A binder for allograft inflammatory factor 1 faces a mixed surface, where oily side chains that favor burial lie beside charged ones that need water or a partner. The candidate here is a 71-residue minibinder that presents two helices to that surface. Every structure and binding outcome below is computed, with nothing measured.

Target: MSQSKDLQGGKAFGLLKAQQEERLDGINKHFLDDPKYSSDEDLQSKLEAFKTKYMEFDLNGNGDIDIMSLKRMLEKLGVPKTHLELKKLIREVSSGSEETFSYSDFLRMMLGKRSAILRMILMYEEKNKEHQKPTGPPAKKAISELP

Starting binder: SRRLRRAERRVERELARARRERRRILRRLSRMGAGGDLATLWEFAAPLAEIQIDLLEEELREIRRAMRRAQ

Modelled complex:
């Protein structure tokens, strides 16, 4: 069994992933130094977790998520978006790009108010799960009762 | 105007759909737990859904403002 062909393919992929991770570590250092986030006591551990989560996406050579990769990922979840919808979403999140979503964009979104609201909803649902029996579709309080 | 009323109804339908999608995403996250398949993608889809809803709500406000001016 020759390892040279498989090793070179795996080695090239591993080197790409190592280079991408090093770039993300650099971006994490910038966020750690940013006064906007300095009050977040858990920031360093959050950034490490977000780096790992971001590396799970299909990244291009620059370490960005392009619009077609985002489209494919959302289709996997059964929540498809049109190309136009994705362009609008990327434009709203990205600092000037219409076609790519960067790790910096990901961090700004995941550290933002929208993700804080998501966390609160999920924590509330966890508490209710401890007090409820499975019975059928329950009337959950989370989304319809939040601003 | 008829054009503005059609635009309002379109955006209202899109907004209702986006809100249903957000509820579906959050239900899946609540069932999934921390180690679920594709968990990171689901965790990202929720704030994206919030952004889409925010954009649609702003568009609806703009349409309704324009309709008031046309009266």
């Amino acid at each position: 069994m020759s390892q040279s062909k498989d090793l070179q393919g795996g080695k090239a992929f591993g080197l790409l992933k190592a280079q991408q991770e090093e770039r993300l570590d650099g971006i994490n250092k910038h966020f750690l130094d940013d006064p906007k986030y300095s009050s977040d006591e858990d920031l360093q551990s959050k950034l490490e977790a977000f780096k790992t989560k971001y590396m799970e996406f299909d990244l291009n050579g620059n370490g960005d998520i392009d619009i077609m990769s985002l489209k494919r990922m959302l289709e996997k979840l059964g929540v498809p978006k049109t190309h136009l919808e994705l362009k609008k979403l990327i434009r709203e999140v990205s600092s000037g790009s219409e076609e790519t979503f960067s790790y910096s964009d990901f961090l700004r979104m995941m550290l933002g108010k929208r993700s804080a609201i998501l966390r609160m909803i999920l924590m509330y649902e966890e508490k209710n799960k401890e007090h409820q029996k499975p019975t059928g579709p329950p009337a959950k309080k989370a989304i319809s009762e939040l601003p | 105007s008829r054009r503005l009323r059609r635009a309002e109804r379109r955006v209202e339908r899109e907004l209702a759909r986006a809100r249903r999608e957000r509820r579906r995403i959050l239900r899946r996250l609540s069932r999934m737990g921390a180690g679920g398949d594709l968990a990171t993608l689901w965790e990202f889809a929720a704030p994206l859904a919030e952004i889409q809803i925010d954009l649609l709500e702003e568009e609806l406000r703009e349409i309704r403002r324009a309709m008031r001016r046309a009266q």

Each trial mutates the working design, the best binder so far, and is compared with it. Mutated residues always belong to the binder.

Problem 1. T40, in helix 2, rests against target K53 and hydrogen-bonds to target E56. What does T40I do?

Solution. It is expected to reduce affinity sharply. The binder adopts a different pose, with I40 against target L89. Losing the hydroxyl that bonds to E56 may unsettle this design.

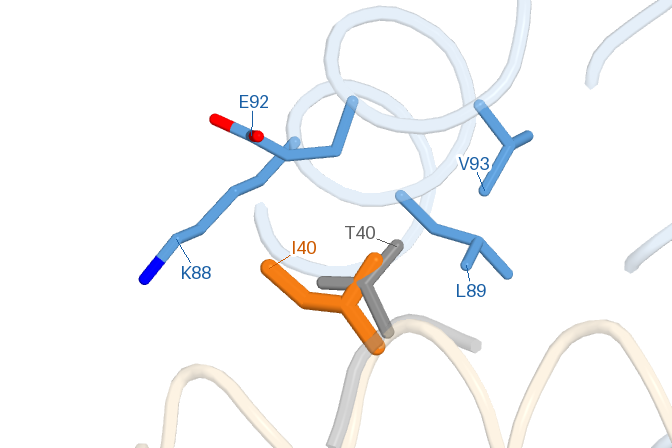
T40I (old side chain gray, new orange) near target K88, L89, E92 and V93 (blue), with the old binder laid onto the new pose. Each close-up shows one of several predicted models, with close polar atoms joined by dashes; only those that persist from model to model count as bonds in the text.

Problem 2. R23 has no lasting target contact, while E43 forms a salt bridge with target K53. How do R23K and E43S fare together?

Solution. A large loss of affinity is expected, and the binder cannot be placed reliably. Serine gives up the charge pairing, but either mutation could be responsible.

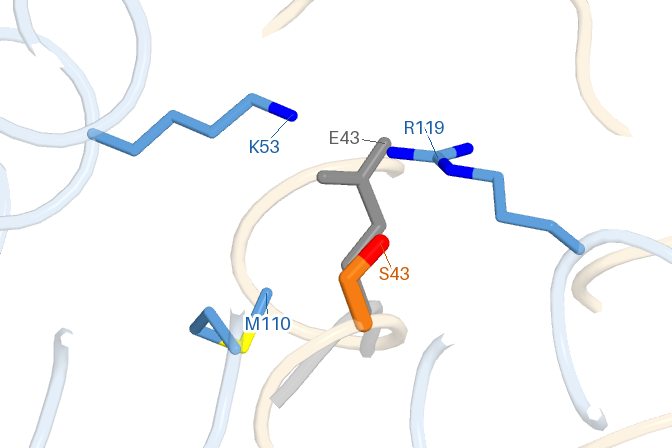
E43S overlaid on the earlier pose, near target K53, M110 and R119.

Problem 3. R22, in helix 1, has no regular partner on the target. What follows from R22H?

Solution. The mutation is expected to reduce affinity greatly. No dependable pose emerges, which the contacts do not explain.

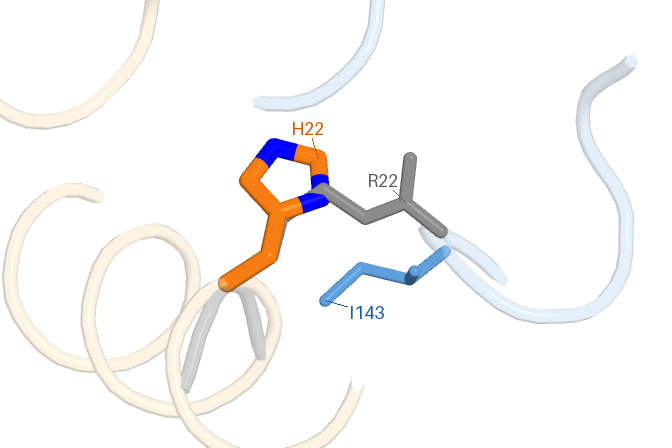
R22H overlaid on the earlier pose, near target I143.

Problem 4. L48, in helix 2, nestles among target L74, L89 and M109. What about L48E?

Solution. Expected affinity falls steeply, and the binder's position becomes uncertain. Burying a carboxylate among nonpolar side chains probably costs too much lost hydration.

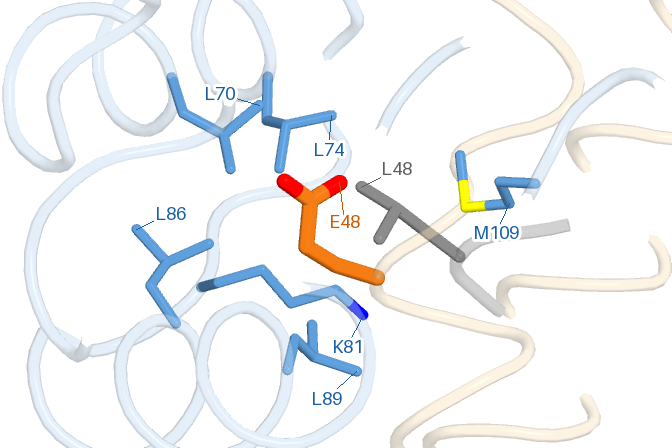
L48E overlaid on the earlier pose, near target L74, L89 and M109.

Problem 5. L41 touches target F57, M73 and L77, and E50 lies along target R114. What happens with L41V and E50Y?

Solution. The pair is expected to reduce affinity substantially. The shorter V41 reaches only L77, which binder L38 no longer touches. Y50 stays against R114 but has no negative charge to complement it. Either change might account for the loss.

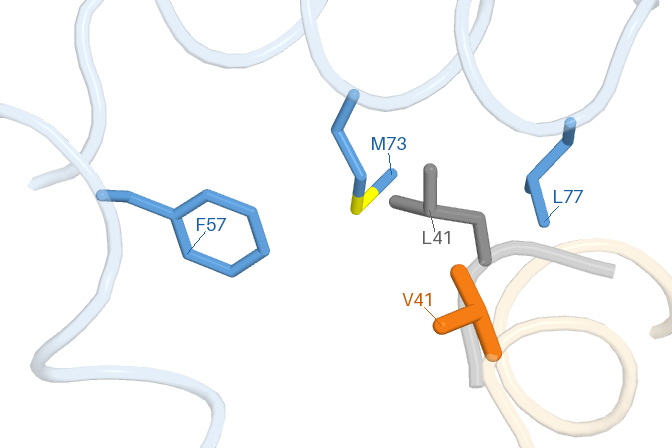
L41V with target F57, M73 and L77.

Problem 6. E21 meets target V79 and pairs with target K81, to which Q52 also hydrogen-bonds. How do E21R and Q52R affect binding?

Solution. Much lower affinity is expected, with no trustworthy pose. Both arginines would bring positive charge toward K81, so repulsion is plausible, though their effects cannot be separated here.

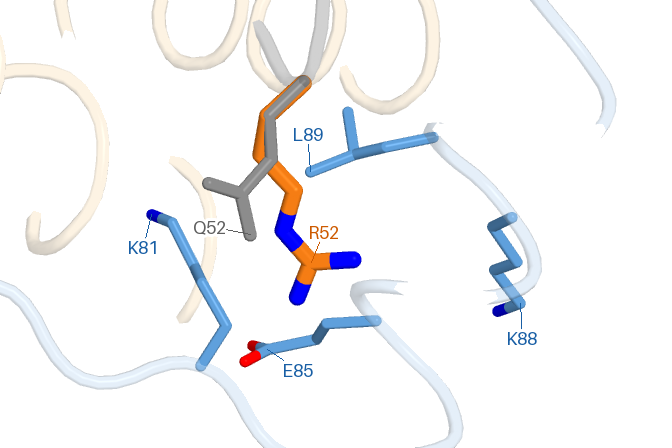
Q52R overlaid on the earlier pose, near target K81, E85, K88 and L89.

Problem 7. F44, in helix 2, sits in a pocket of target F57, L70, F101, F106 and M109. What is the effect of F44L?

Solution. It is expected to reduce affinity severely, and the prediction settles on no clear pose. Leucine is nonpolar too, but probably cannot fill this aromatic pocket as a phenyl ring does.

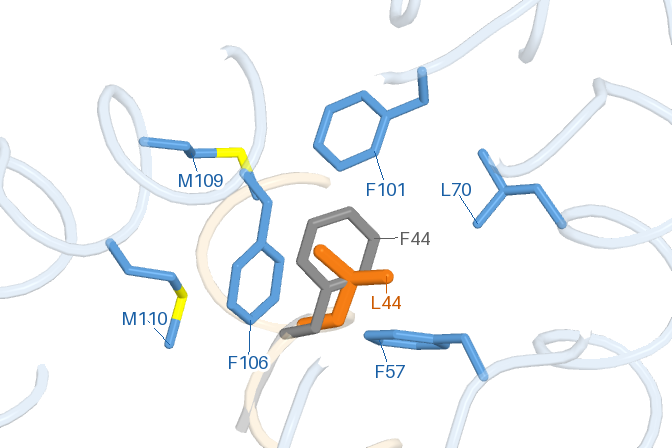
F44L overlaid on the earlier pose, near target F57, L70, F101 and F106.

Problem 8. L38, early in helix 2, leans on target L77. What does L38Y do?

Solution. It is expected to enhance affinity and enters the working design. Y38 holds no lasting target contact, and binder L41 loses touch with target F57, so the contacts leave the gain unexplained.

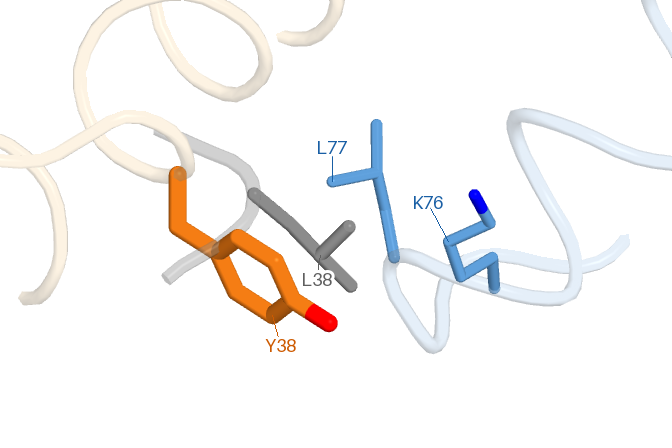
L38Y with target K76 and L77.

Problem 9. In helix 1, L26 touches target L118, while R27 has no consistent partner. What follows from L26N and R27Q?

Solution. Together they are expected to reduce affinity markedly. The binder docks differently, with neither new residue steadily engaged. Polar asparagine may suit L118 poorly, but R27Q could also contribute.

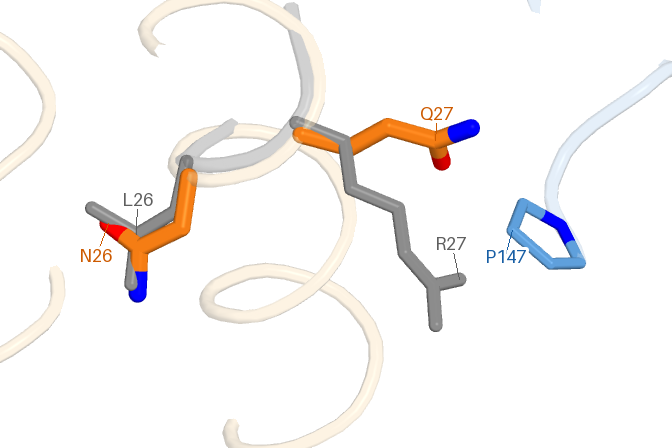
L26N and R27Q near target P147, with the old binder laid onto the new pose.

Problem 10. I25 rests on target V79, and F44 occupies its pocket, now also touching target M110. How do I25V and F44W fare?

Solution. Expected affinity drops a long way. The pose shifts, V25 only grazes V79, and W44 retains just F57 and F106. Binder W42 also leaves V79, and E43 loses its bridge to target K53. Tryptophan may be too bulky and valine too short, though neither is tested alone.

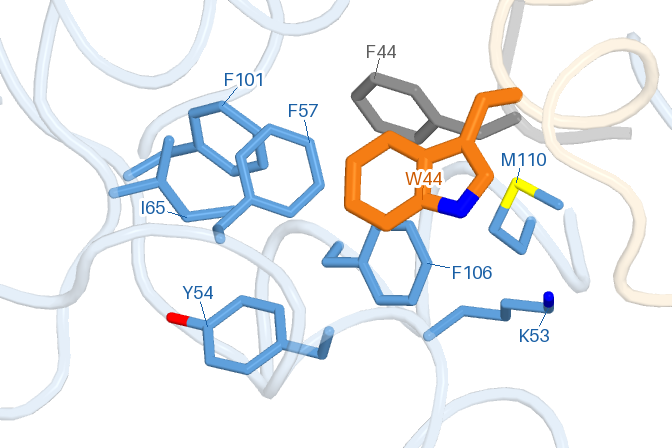
F44W with target F57, F101, F106 and M110.

Problem 11. E21 still lies against target V79 and pairs with target K81. What does E21R do by itself?

Solution. It is expected to reduce affinity strongly. R21 keeps V79 but loses the salt bridge. As the pose shifts, binder L41 regains target F57, and L48 trades target M109 for L89. Replacing attraction to K81 with repulsion is the likely cause.

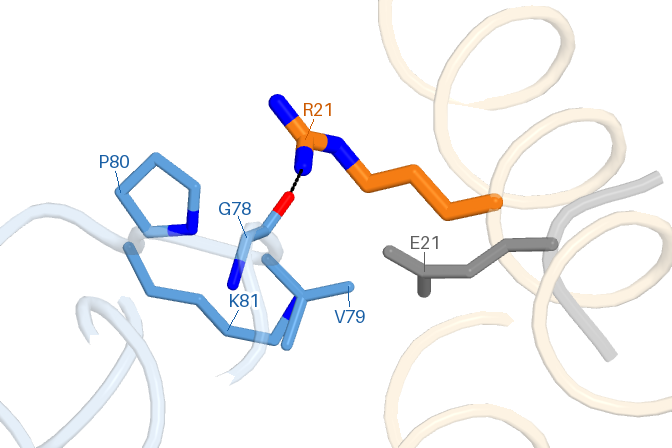
E21R with target V79, P80 and K81.

Problem 12. E50, in helix 2, lies along target R114. What about E50D?

Solution. Affinity is expected to stay about level, so the working design stands. D50 still meets R114, suggesting that either acid fits. Elsewhere, binder L41 regains target F57, and E43 loses its bridge to target K53.

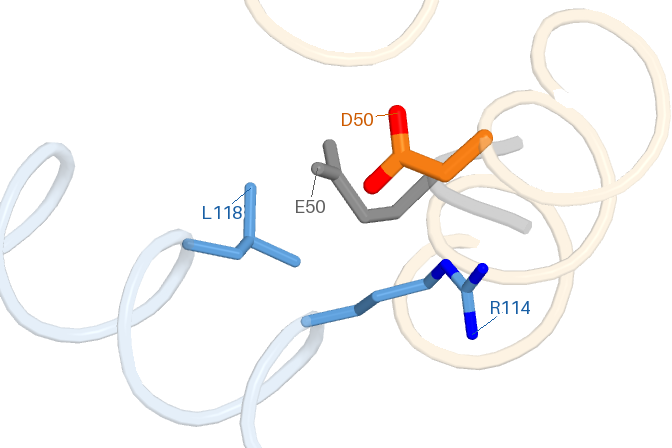
E50D with target R114 and L118.

Problem 13. L55, further along helix 2, touches target K88 and E92. What is the effect of L55A?

Solution. Little change in affinity is expected, and L55 stays. A55 keeps only E92, and the pose shifts. Binder R17 pairs with target E85, and D37 and T40 reach target L77, while L41 and W42 lose contacts. These exchanges may offset one another.

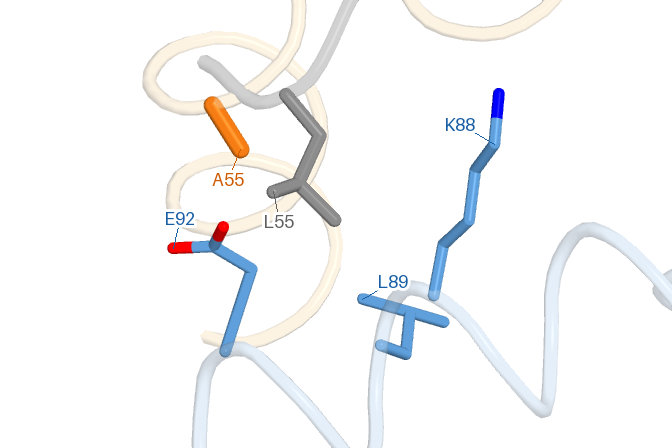
L55A with target K88, L89 and E92.

Problem 14. L41 touches target M73 and L77, and P47 touches target M109. What happens with L41D and P47I?

Solution. The pair is expected to enhance affinity, and both join the working design. D41 stays beside L77 and forms a salt bridge with target K53, which binder E43 releases. I47 spans target M109, M110 and S115, and also restores the backbone NH that proline lacks, possibly steadying helix 2. Elsewhere, binder T40 gains target F50, S30 hydrogen-bonds to target E125, and L29 replaces L26 against target L118. Neither mutation can be credited alone.

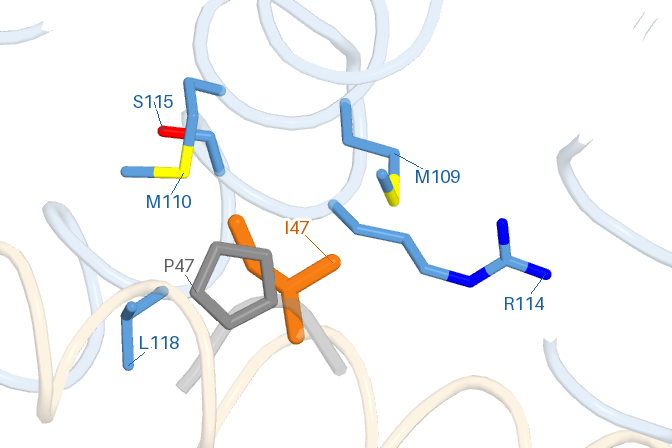
P47I with target M109, M110 and S115.

Problem 15. S30 hydrogen-bonds to target E125 and, through its backbone, to target K129, while T40 touches target F50 and K53. What do S30R and T40I do?

Solution. They are expected to leave affinity much the same and are not kept. R30 forms a salt bridge with E125 but loses the K129 bond. I40 adds target A49, while binder A46 leaves target L118. Unlike in trial 1, T40 has no E56 bond to lose, which may be why isoleucine is tolerated, although S30R could be compensating.

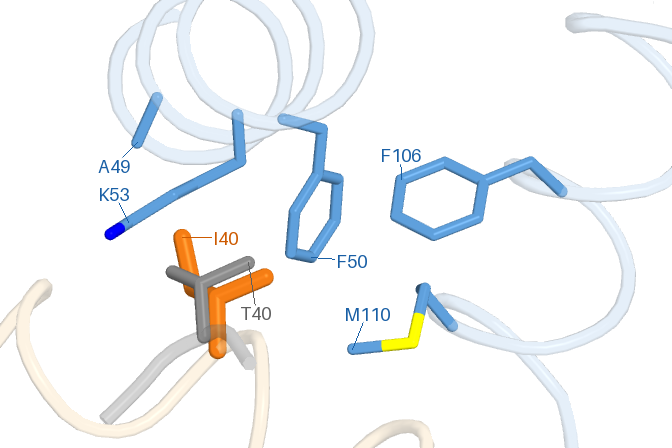
T40I with target A49, F50 and K53.

Problem 16. A34, in the loop between the helices, has no lasting target contact. What follows from A34P?

Solution. No appreciable change in affinity is expected, so A34 remains. P34 touches target E126, but a nonpolar ring probably gains little from an acidic neighbor.

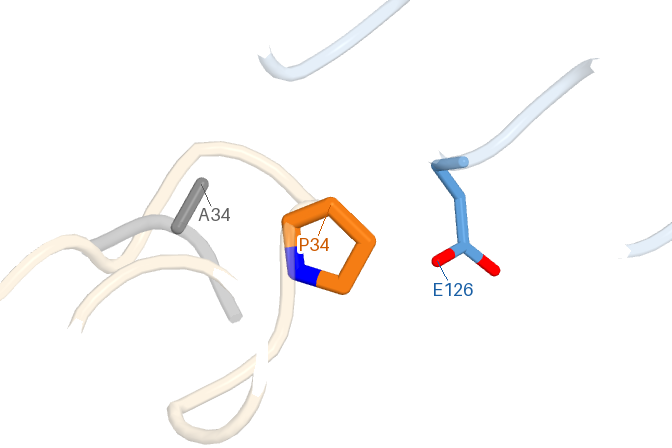
A34P near target E126, with the old binder laid onto the new pose.

Problem 17. Neither R22 nor Y38 steadily touches the target. How do R22F and Y38D fare?

Solution. Expected affinity hardly moves, and the working design is unchanged. F22 reaches target L118, D38 brushes target K53, and binder S30 loses its bond to target E125. New nonpolar contact may balance losses elsewhere.

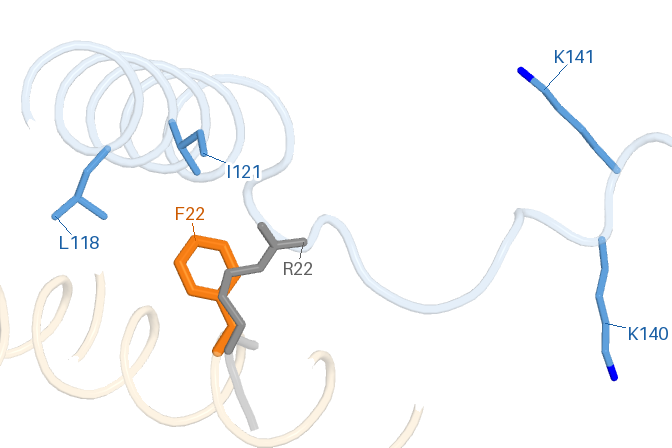
R22F with target L118, I121, K140 and K141.

The best design overall comes from trial 14 and carries L38Y, L41D and P47I. Its interface is confidently modelled, and it is expected to bind far more tightly than the starting binder.

Final binder: SRRLRRAERRVERELARARRERRRILRRLSRMGAGGDYATDWEFAAILAEIQIDLLEEELREIRRAMRRAQ

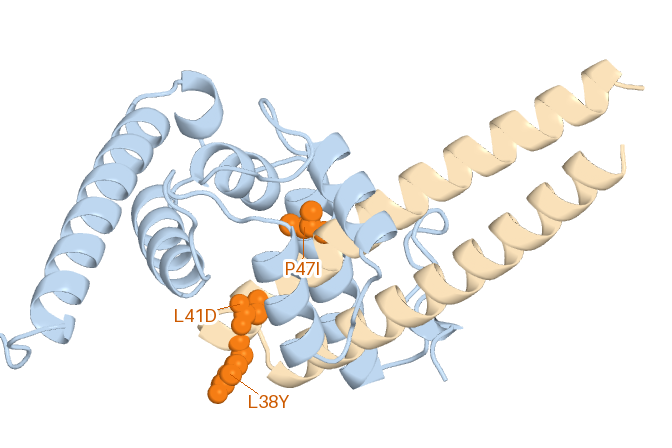
The final complex, with the target pale blue, the binder pale orange and side chains that differ from the start as orange spheres.

The predictions favor a nonpolar core on helix 2: phenylalanine at binder position 44 in the pocket around target F57, F101 and F106, leucine at 48 against target L74, and isoleucine at 51 against target L89. Isoleucine at 47, over target M109 and M110, is favored in combination with aspartate at 41. On helix 1, I25 covers target V79, and L29 covers target L118 and L122.

Around that core, the models place binder acids opposite target bases: E21 with K81, D41 with K53, E43 with R119, and E50 and D54 with R114. Tyrosine is preferred to leucine at 38 for unclear reasons, while positions 34 and 55 appear more forgiving. The predictions argue against charge at 48, arginine at 21, histidine at 22, and leucine or possibly tryptophan at 44.